A tyrosine sits among alanines and methionines on a helical patch of bacterial Replication-associated recombination protein A, with a cluster of arginines nearby. That patch is the target site for a 73-residue minibinder. Every structure and outcome here is computed, with a prediction rather than an experiment deciding each verdict.

The target: MRGSDPDAALYYLARMMDAGEDPLFLARRVVRMAVEDVGLADPQALVIANAAKDAFDFLGSPEGELAIAQAVIYLATAPKSNAAYKAFGAAMRAAKQGGSLLPPKHILNSPTKLMKSEGYGDGYEYDHDTPEGFSGQDYFPEALGRQTFYDPPDRGFEREIRKRLDYWAKLRSGKKS

The starting binder: HDYEGETPEERAERAERFARRGMREYRDDGGDPDDSLVKLFIILLARRYAGFDDDDDDIDDLFALLDAEEEER

Computed backbone of the complex, before any changes:
């Protein structure tokens, strides 16, 4: 019955404000929730949360708190996805594990003289240089292999992102064949 | 002042008690324990009552605590 309840969110927001919480600290946490809890299921959440922070900076108290309350209502009623949050964490962990691995030669930028002396930079293919706008290259070190970090659910805007990813996966498979 | 001699662990324990109470009250009113936005606000309110500064310290720990208690129910 109360799985997504703007009234509960507003009540607890009001309790925090009544307890003297700094509205900008609240706005900071609301912005974080827009990316961590709503994510790309509704990309407007981050835009609206930042606009609320800006409106509070401009209006001050007490009028500016309404902008924060409006953003809270939006987040409370938005579809939810933590897919981007999880994907970023996984990528950060992989980067730490792969810190000693050399990137694939086709990914490395050739302009540094040190990297050229090691043979890096050869064979890079830019997405703009293909008919589909997608090169199909793997960007992972050879020892690590290709990884998938981002797995969007069928929610909100992430349904459209999943369609894009499925299309690109087809292109990647076709190019290797 | 009144918190002289309080360890960081003792302050964290007070915040935990306040967060559990706030979560219990929310559930008793028919609230959804999986509502992350409300859970965040309960945590922030609990930290305020325990005397934490407005920062991010221990917030993730309190989420993990409340999530673990819900899984045990």
């Amino acid at each position: 019955m109360r799985g997504s309840d703007p009234d509960a969110a507003l009540y607890y927001l009001a309790r925090m404000m009544d307890a003297g919480e700094d509205p900008l600290f609240l706005a900071r946490r609301v912005v974080r929730m827009a990316v961590e809890d709503v994510g790309l299921a509704d990309p407007q959440a981050l835009v609206i949360a930042n606009a609320a922070k800006d409106a509070f900076d401009f209006l001050g108290s007490p009028e500016g708190e309404l902008a924060i309350a409006q953003a809270v209502i939006y987040l409370a009623t938005a579809p939810k996805s933590n897919a981007a949050y999880k994907a970023f964490g996984a990528a950060m962990r992989a980067a730490k594990q792969g810190g000693s691995l050399l990137p694939p030669k086709h990914i490395l930028n050739s302009p540094t003289k040190l990297m050229k002396s090691e043979g890096y930079g050869d064979g890079y293919e830019y997405d703009h240089d293909t008919p589909e706008g997608f090169s199909g290259q793997d960007y992972f070190p050879e020892a690590l292999g290709r990884q998938t970090f981002y797995d969007p659910p069928d929610r909100g805007f992430e349904r459209e992102i999943r369609k894009r990813l499925d299309y690109w996966a087809k292109l990647r498979s076709g190019k290797k064949s | 002042h009144d918190y002289e001699g309080e360890t960081p662990e003792e302050r964290a324990e007070r915040a935990e008690r306040f967060a559990r109470r706030g979560m219990r009250e929310y559930r008793d009113d028919g609230g959804d324990p999986d509502d992350s936005l409300v859970k965040l606000f309960i945590i922030l309110l609990a930290r305020r009552y325990a005397g934490f500064d407005d920062d991010d310290d221990d917030i993730d720990d309190l989420f993990a605590l409340l999530d673990a208690e819900e899984e045990e129910r």

The binder's second helix lies across the patch, meeting target Tyr12, Met16 and Met33, while its third helix faces the arginines. Each candidate makes one edit to the working design, the best binder so far.

Would L44Q make a stronger or a weaker candidate for binding the target?

Result: Weaker, the prediction says. Binder Leu44, on the second helix, rests against target Met16, Phe25 and Arg29. Glutamine still reaches all three and forms hydrogen bonds with target Glu21 and Arg29. Those bonds probably fail to repay the cost of putting a polar amide in greasy surroundings, and leucine stays.

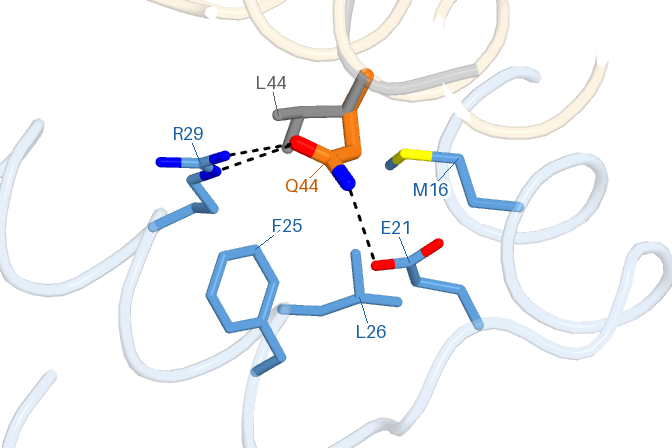
L44Q, with the old side chain in gray, the new one in orange, and target residues including Met16, Glu21, Phe25 and Arg29 in blue. Dashes in these pictures mark polar contacts in a single prediction; the text counts only contacts that most of the models share.

Does I59V weaken or strengthen the binder?

Result: Neither; it is predicted to be about equivalent. On the binder's third helix, isoleucine and the smaller valine both lean on target Arg29, so the extra carbon seems to matter little. The working design keeps isoleucine.

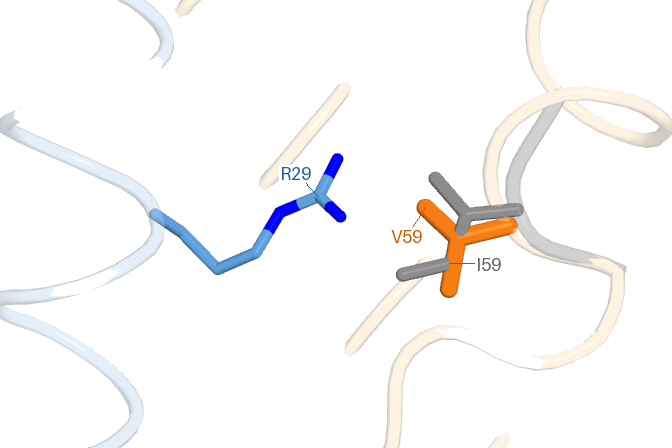
I59V beside target Arg29.

Is L37R expected to increase affinity for the target?

Result: No; a large decrease is expected. Binder Leu37, early in the second helix, nestles among target Ala9, Met33, Leu75 and Ala76. With arginine, the binder cannot be placed reliably, so there are no new contacts to read. A long, charged side chain is presumably a poor match for this nonpolar hollow.

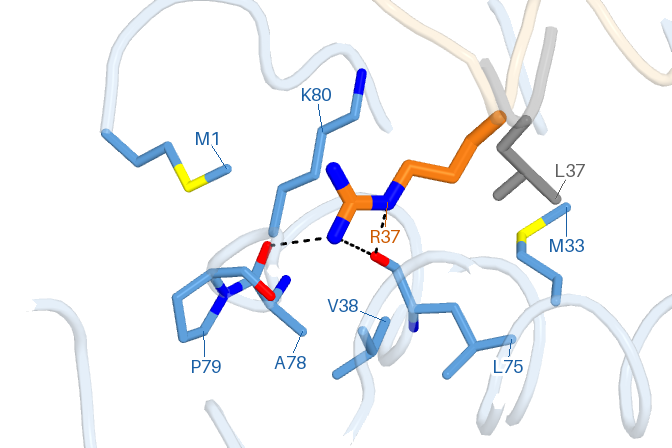
L37R with nearby target residues, including Met33, Leu75 and Lys80.

Rank F41I against the working design: which binds more strongly?

Result: The working design, by a wide predicted margin. Binder Phe41 reaches from the middle of the second helix to target Ala9, Tyr12, Leu13, Met16 and Val72. Isoleucine leaves the binding arrangement uncertain. It is hydrophobic too, which suggests that this spot also needs the ring's size and shape.

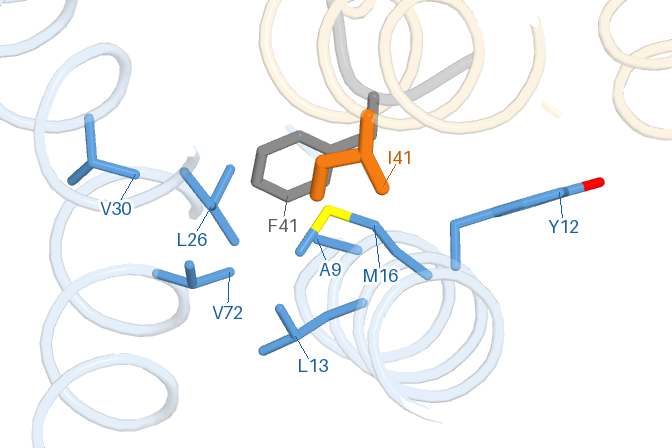
F41I among target residues including Tyr12, Leu13, Met16 and Val72.

Is I42Y good or bad news for binding?

Result: Bad news; modelled binding suffers. Binder Ile42, on the second helix, lies against target Tyr12. Tyrosine keeps that contact and adds a hydrogen bond, but binder Val38 loses its hold on target Ala9 and Tyr12. The bulkier ring may disturb the packing one helical turn away.

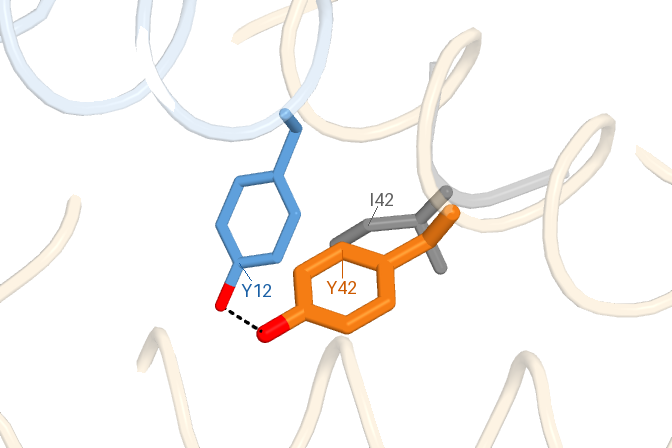
I42Y next to target Tyr12.

G22L: keep or toss, binding-wise?

Result: Keep; predicted binding improves. Binder Gly22, in the first helix, only grazes target Tyr12, and leucine just brushes Tyr12 and Arg15. Elsewhere, binder Phe41 gains target Val30, while binder Arg48 lets go of target Ala19 and Gly20. These contacts do not clearly explain the gain, though leucine may steady the helix better than flexible glycine. G22L joins the working design.

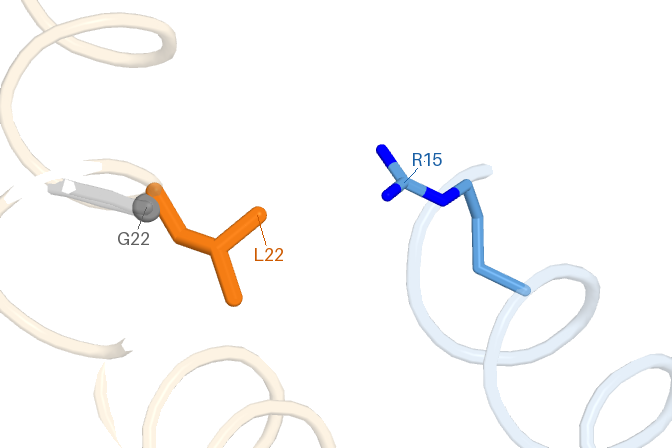
G22L near target Arg15.

Would V38D make a stronger or a weaker candidate?

Result: Far weaker, as modelled. Binder Val38, on the second helix, fits against target Ala8, Ala9 and Tyr12. Aspartate yields no trustworthy placement of the binder. Although similar in size, it would probably have to bury a charge with nothing to balance it.

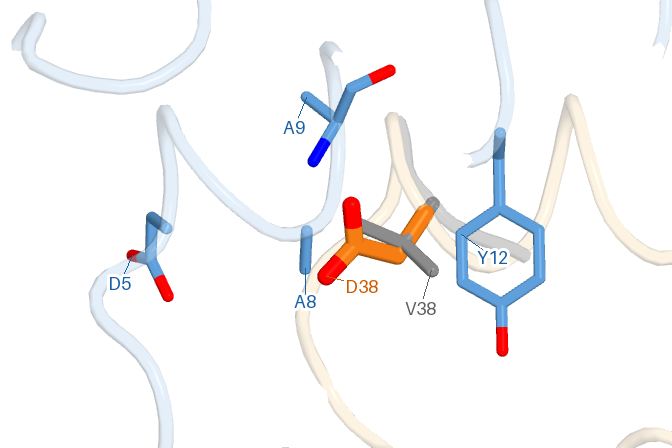
V38D with target Asp5, Ala8, Ala9 and Tyr12.

Does D56F weaken or strengthen the binder?

Result: It sharply weakens predicted binding. Binder Asp56, on the third helix, forms salt bridges with target Arg28, Arg29 and Arg32. Phenylalanine gives them up and hardly reaches Arg29. The likely lesson is that this positive cluster wants a negative partner, and a greasy ring is no substitute.

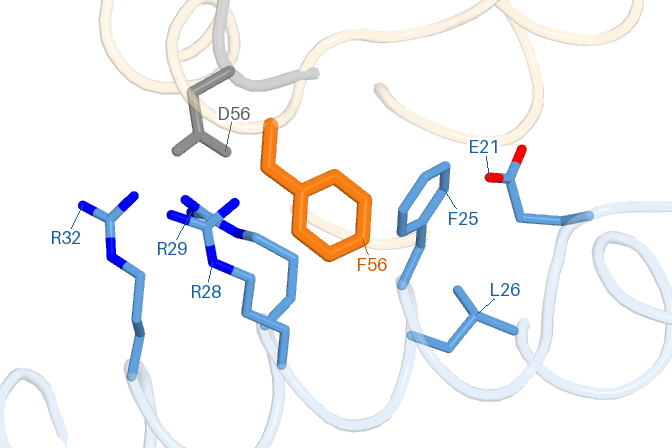
D56F near target residues including Arg28, Arg29 and Arg32.

Is S36R expected to increase affinity?

Result: Yes, an increase is expected. Binder Ser36, near the start of the second helix, makes only glancing contact with target Met33 and Asp37. Arginine settles against that aspartate, where opposite charges may help, although no salt bridge is modelled between them. Farther off, binder Asp60 gains salt bridges to target Arg29 and Arg32, while binder Leu44 loses target Phe25 and Arg29. S36R is carried forward alongside G22L.

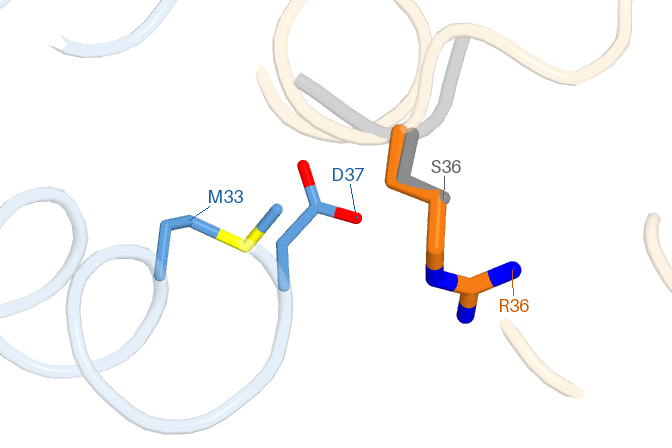
S36R beside target Met33 and Asp37.

Rank G31F against the working design: which binds more strongly?

Result: The working design is predicted to be far stronger. Binder Gly31 sits in the loop before the second helix, with no lasting target contact. Phenylalanine touches target Asp5, while binder Ile59 loses target Phe25 and binder Asp60 loses its bridge to target Arg29. Such shifts hardly explain so large a drop; the loop may need a backbone shape that glycine adopts easily.

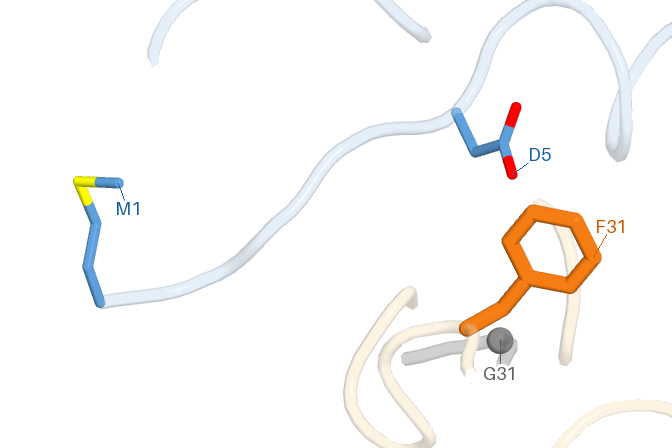
G31F with target Met1 and Asp5.

Is R48L good or bad news for binding?

Result: Neutral news, by the prediction. Binder Arg48, late in the second helix, forms a salt bridge with target Glu21. Leucine instead rests on target Ala19 and Glu21, perhaps trading charge pairing for packing of similar worth. Arginine stays.

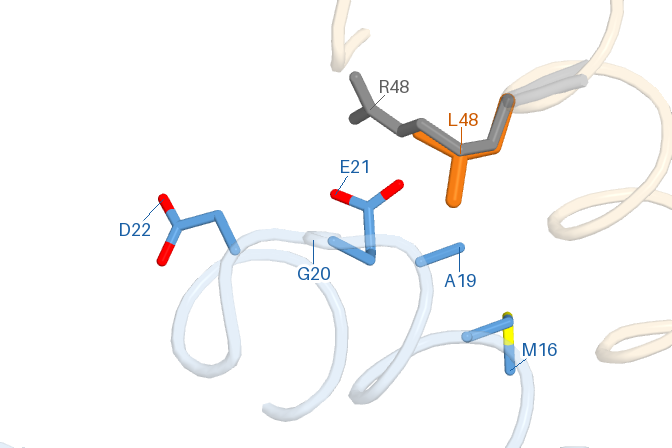
R48L near target residues including Ala19 and Glu21.

R36W: keep or toss, binding-wise?

Result: Toss; computed binding worsens. Like binder Arg36, tryptophan contacts target Asp37, and it adds target Met33, Lys80 and a hydrogen bond to Ser4. However, the positive charge is gone, and binder Phe41 slips off target Val30. Charge matching may be worth more here than extra bulk.

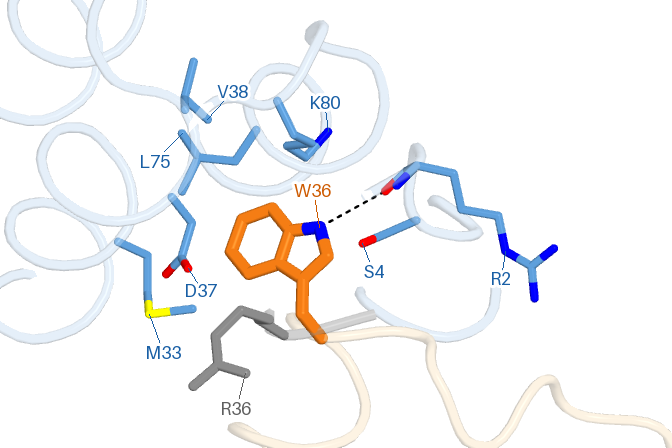
R36W among target residues including Ser4, Met33, Asp37 and Lys80.

Would G5N make a stronger or a weaker candidate?

Result: Neither; it looks equivalent in the prediction. This position lies in a loop near the binder's beginning, where neither glycine nor asparagine keeps in touch with the target. That probably explains the indifference, and the edit is left out.

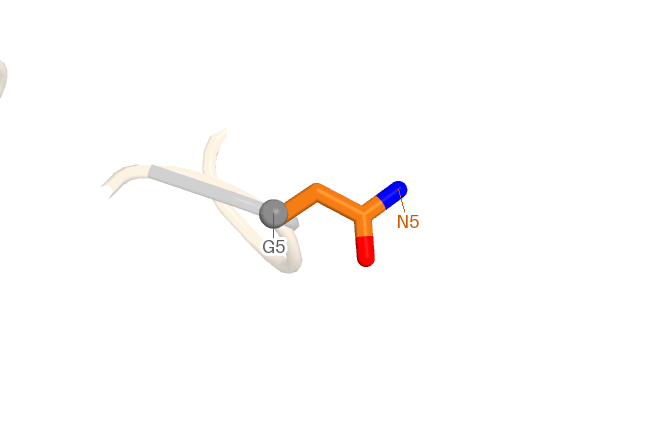
G5N, with no target residue close enough to draw.

Does D55N weaken or strengthen the binder?

Result: Neither; expected binding is about the same. In the loop before the binder's third helix, aspartate and asparagine both merely skim target Phe25. Binder Asp60 loses its salt bridges while binder Leu44 regains target Phe25 and Arg29, as also happens with R48L, so those bridges seem replaceable. Aspartate stays.

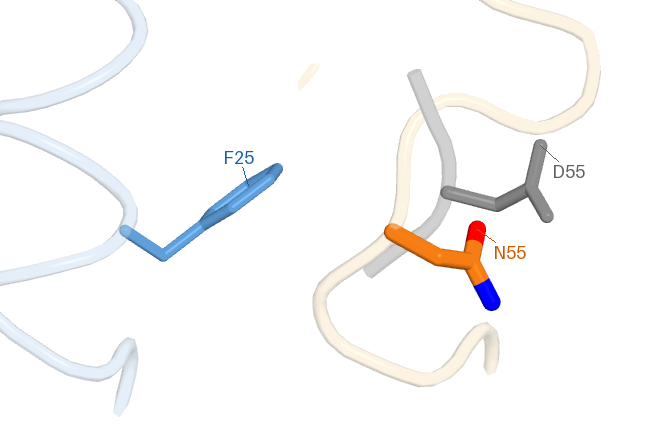
D55N beside target Phe25.

Is D54P expected to increase affinity?

Result: No; little change is expected. Binder Asp54, in the same loop, touches target Phe25 and sits close to the like charge of target Glu21. Proline keeps the contact and removes the charge. The repulsion may be mild, or a stiffer loop may cancel the relief, and the edit is not adopted.

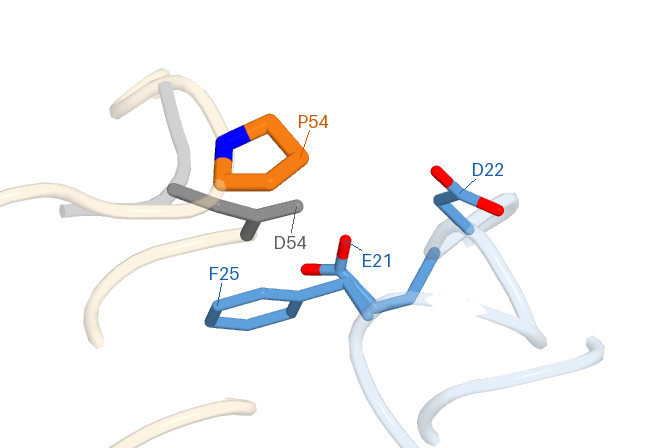
D54P with target Glu21, Asp22 and Phe25.

The best design overall is G22L/S36R, which has a confidently modelled interface and is predicted to bind far better than the start.

Its sequence: HDYEGETPEERAERAERFARRLMREYRDDGGDPDDRLVKLFIILLARRYAGFDDDDDDIDDLFALLDAEEEER

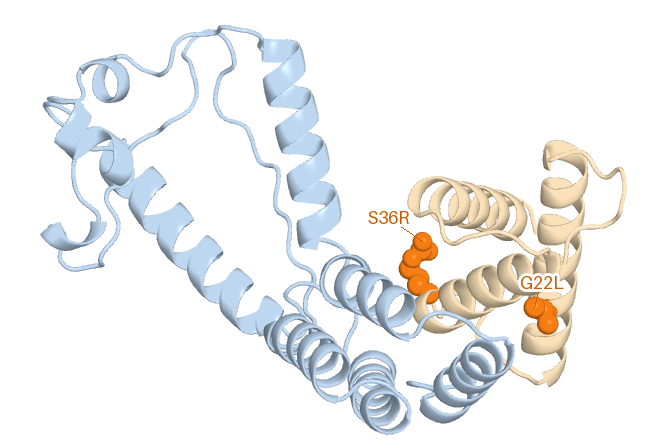
The final complex, with the target in pale blue, the binder in pale orange and the G22L/S36R side chains as orange spheres.

For this target, the predictions favor a helix with a closely fitted nonpolar face. Binder Leu37 and Val38 appear to need hydrophobic side chains, and Phe41 a large ring reaching toward target Tyr12, Leu13 and Met16. Beside them, binder Ile42 fares better than tyrosine and Leu44 better than glutamine, while the untested Leu40 and Leu45 complete the face.

Around that core, they favor complementary charge: above all binder Asp56 facing target Arg28, Arg29 and Arg32, and also binder Arg36 beside target Asp37. They prefer leucine to glycine at binder position 22 in the first helix, but glycine to phenylalanine at loop position 31. Binder positions 5, 48, 54, 55 and 59 tolerate the edits tried. The moves to avoid are putting charge into the nonpolar face, shrinking its central ring, replacing the acid at the arginine cluster with a greasy group, and giving up a snug fit for an extra hydrogen bond.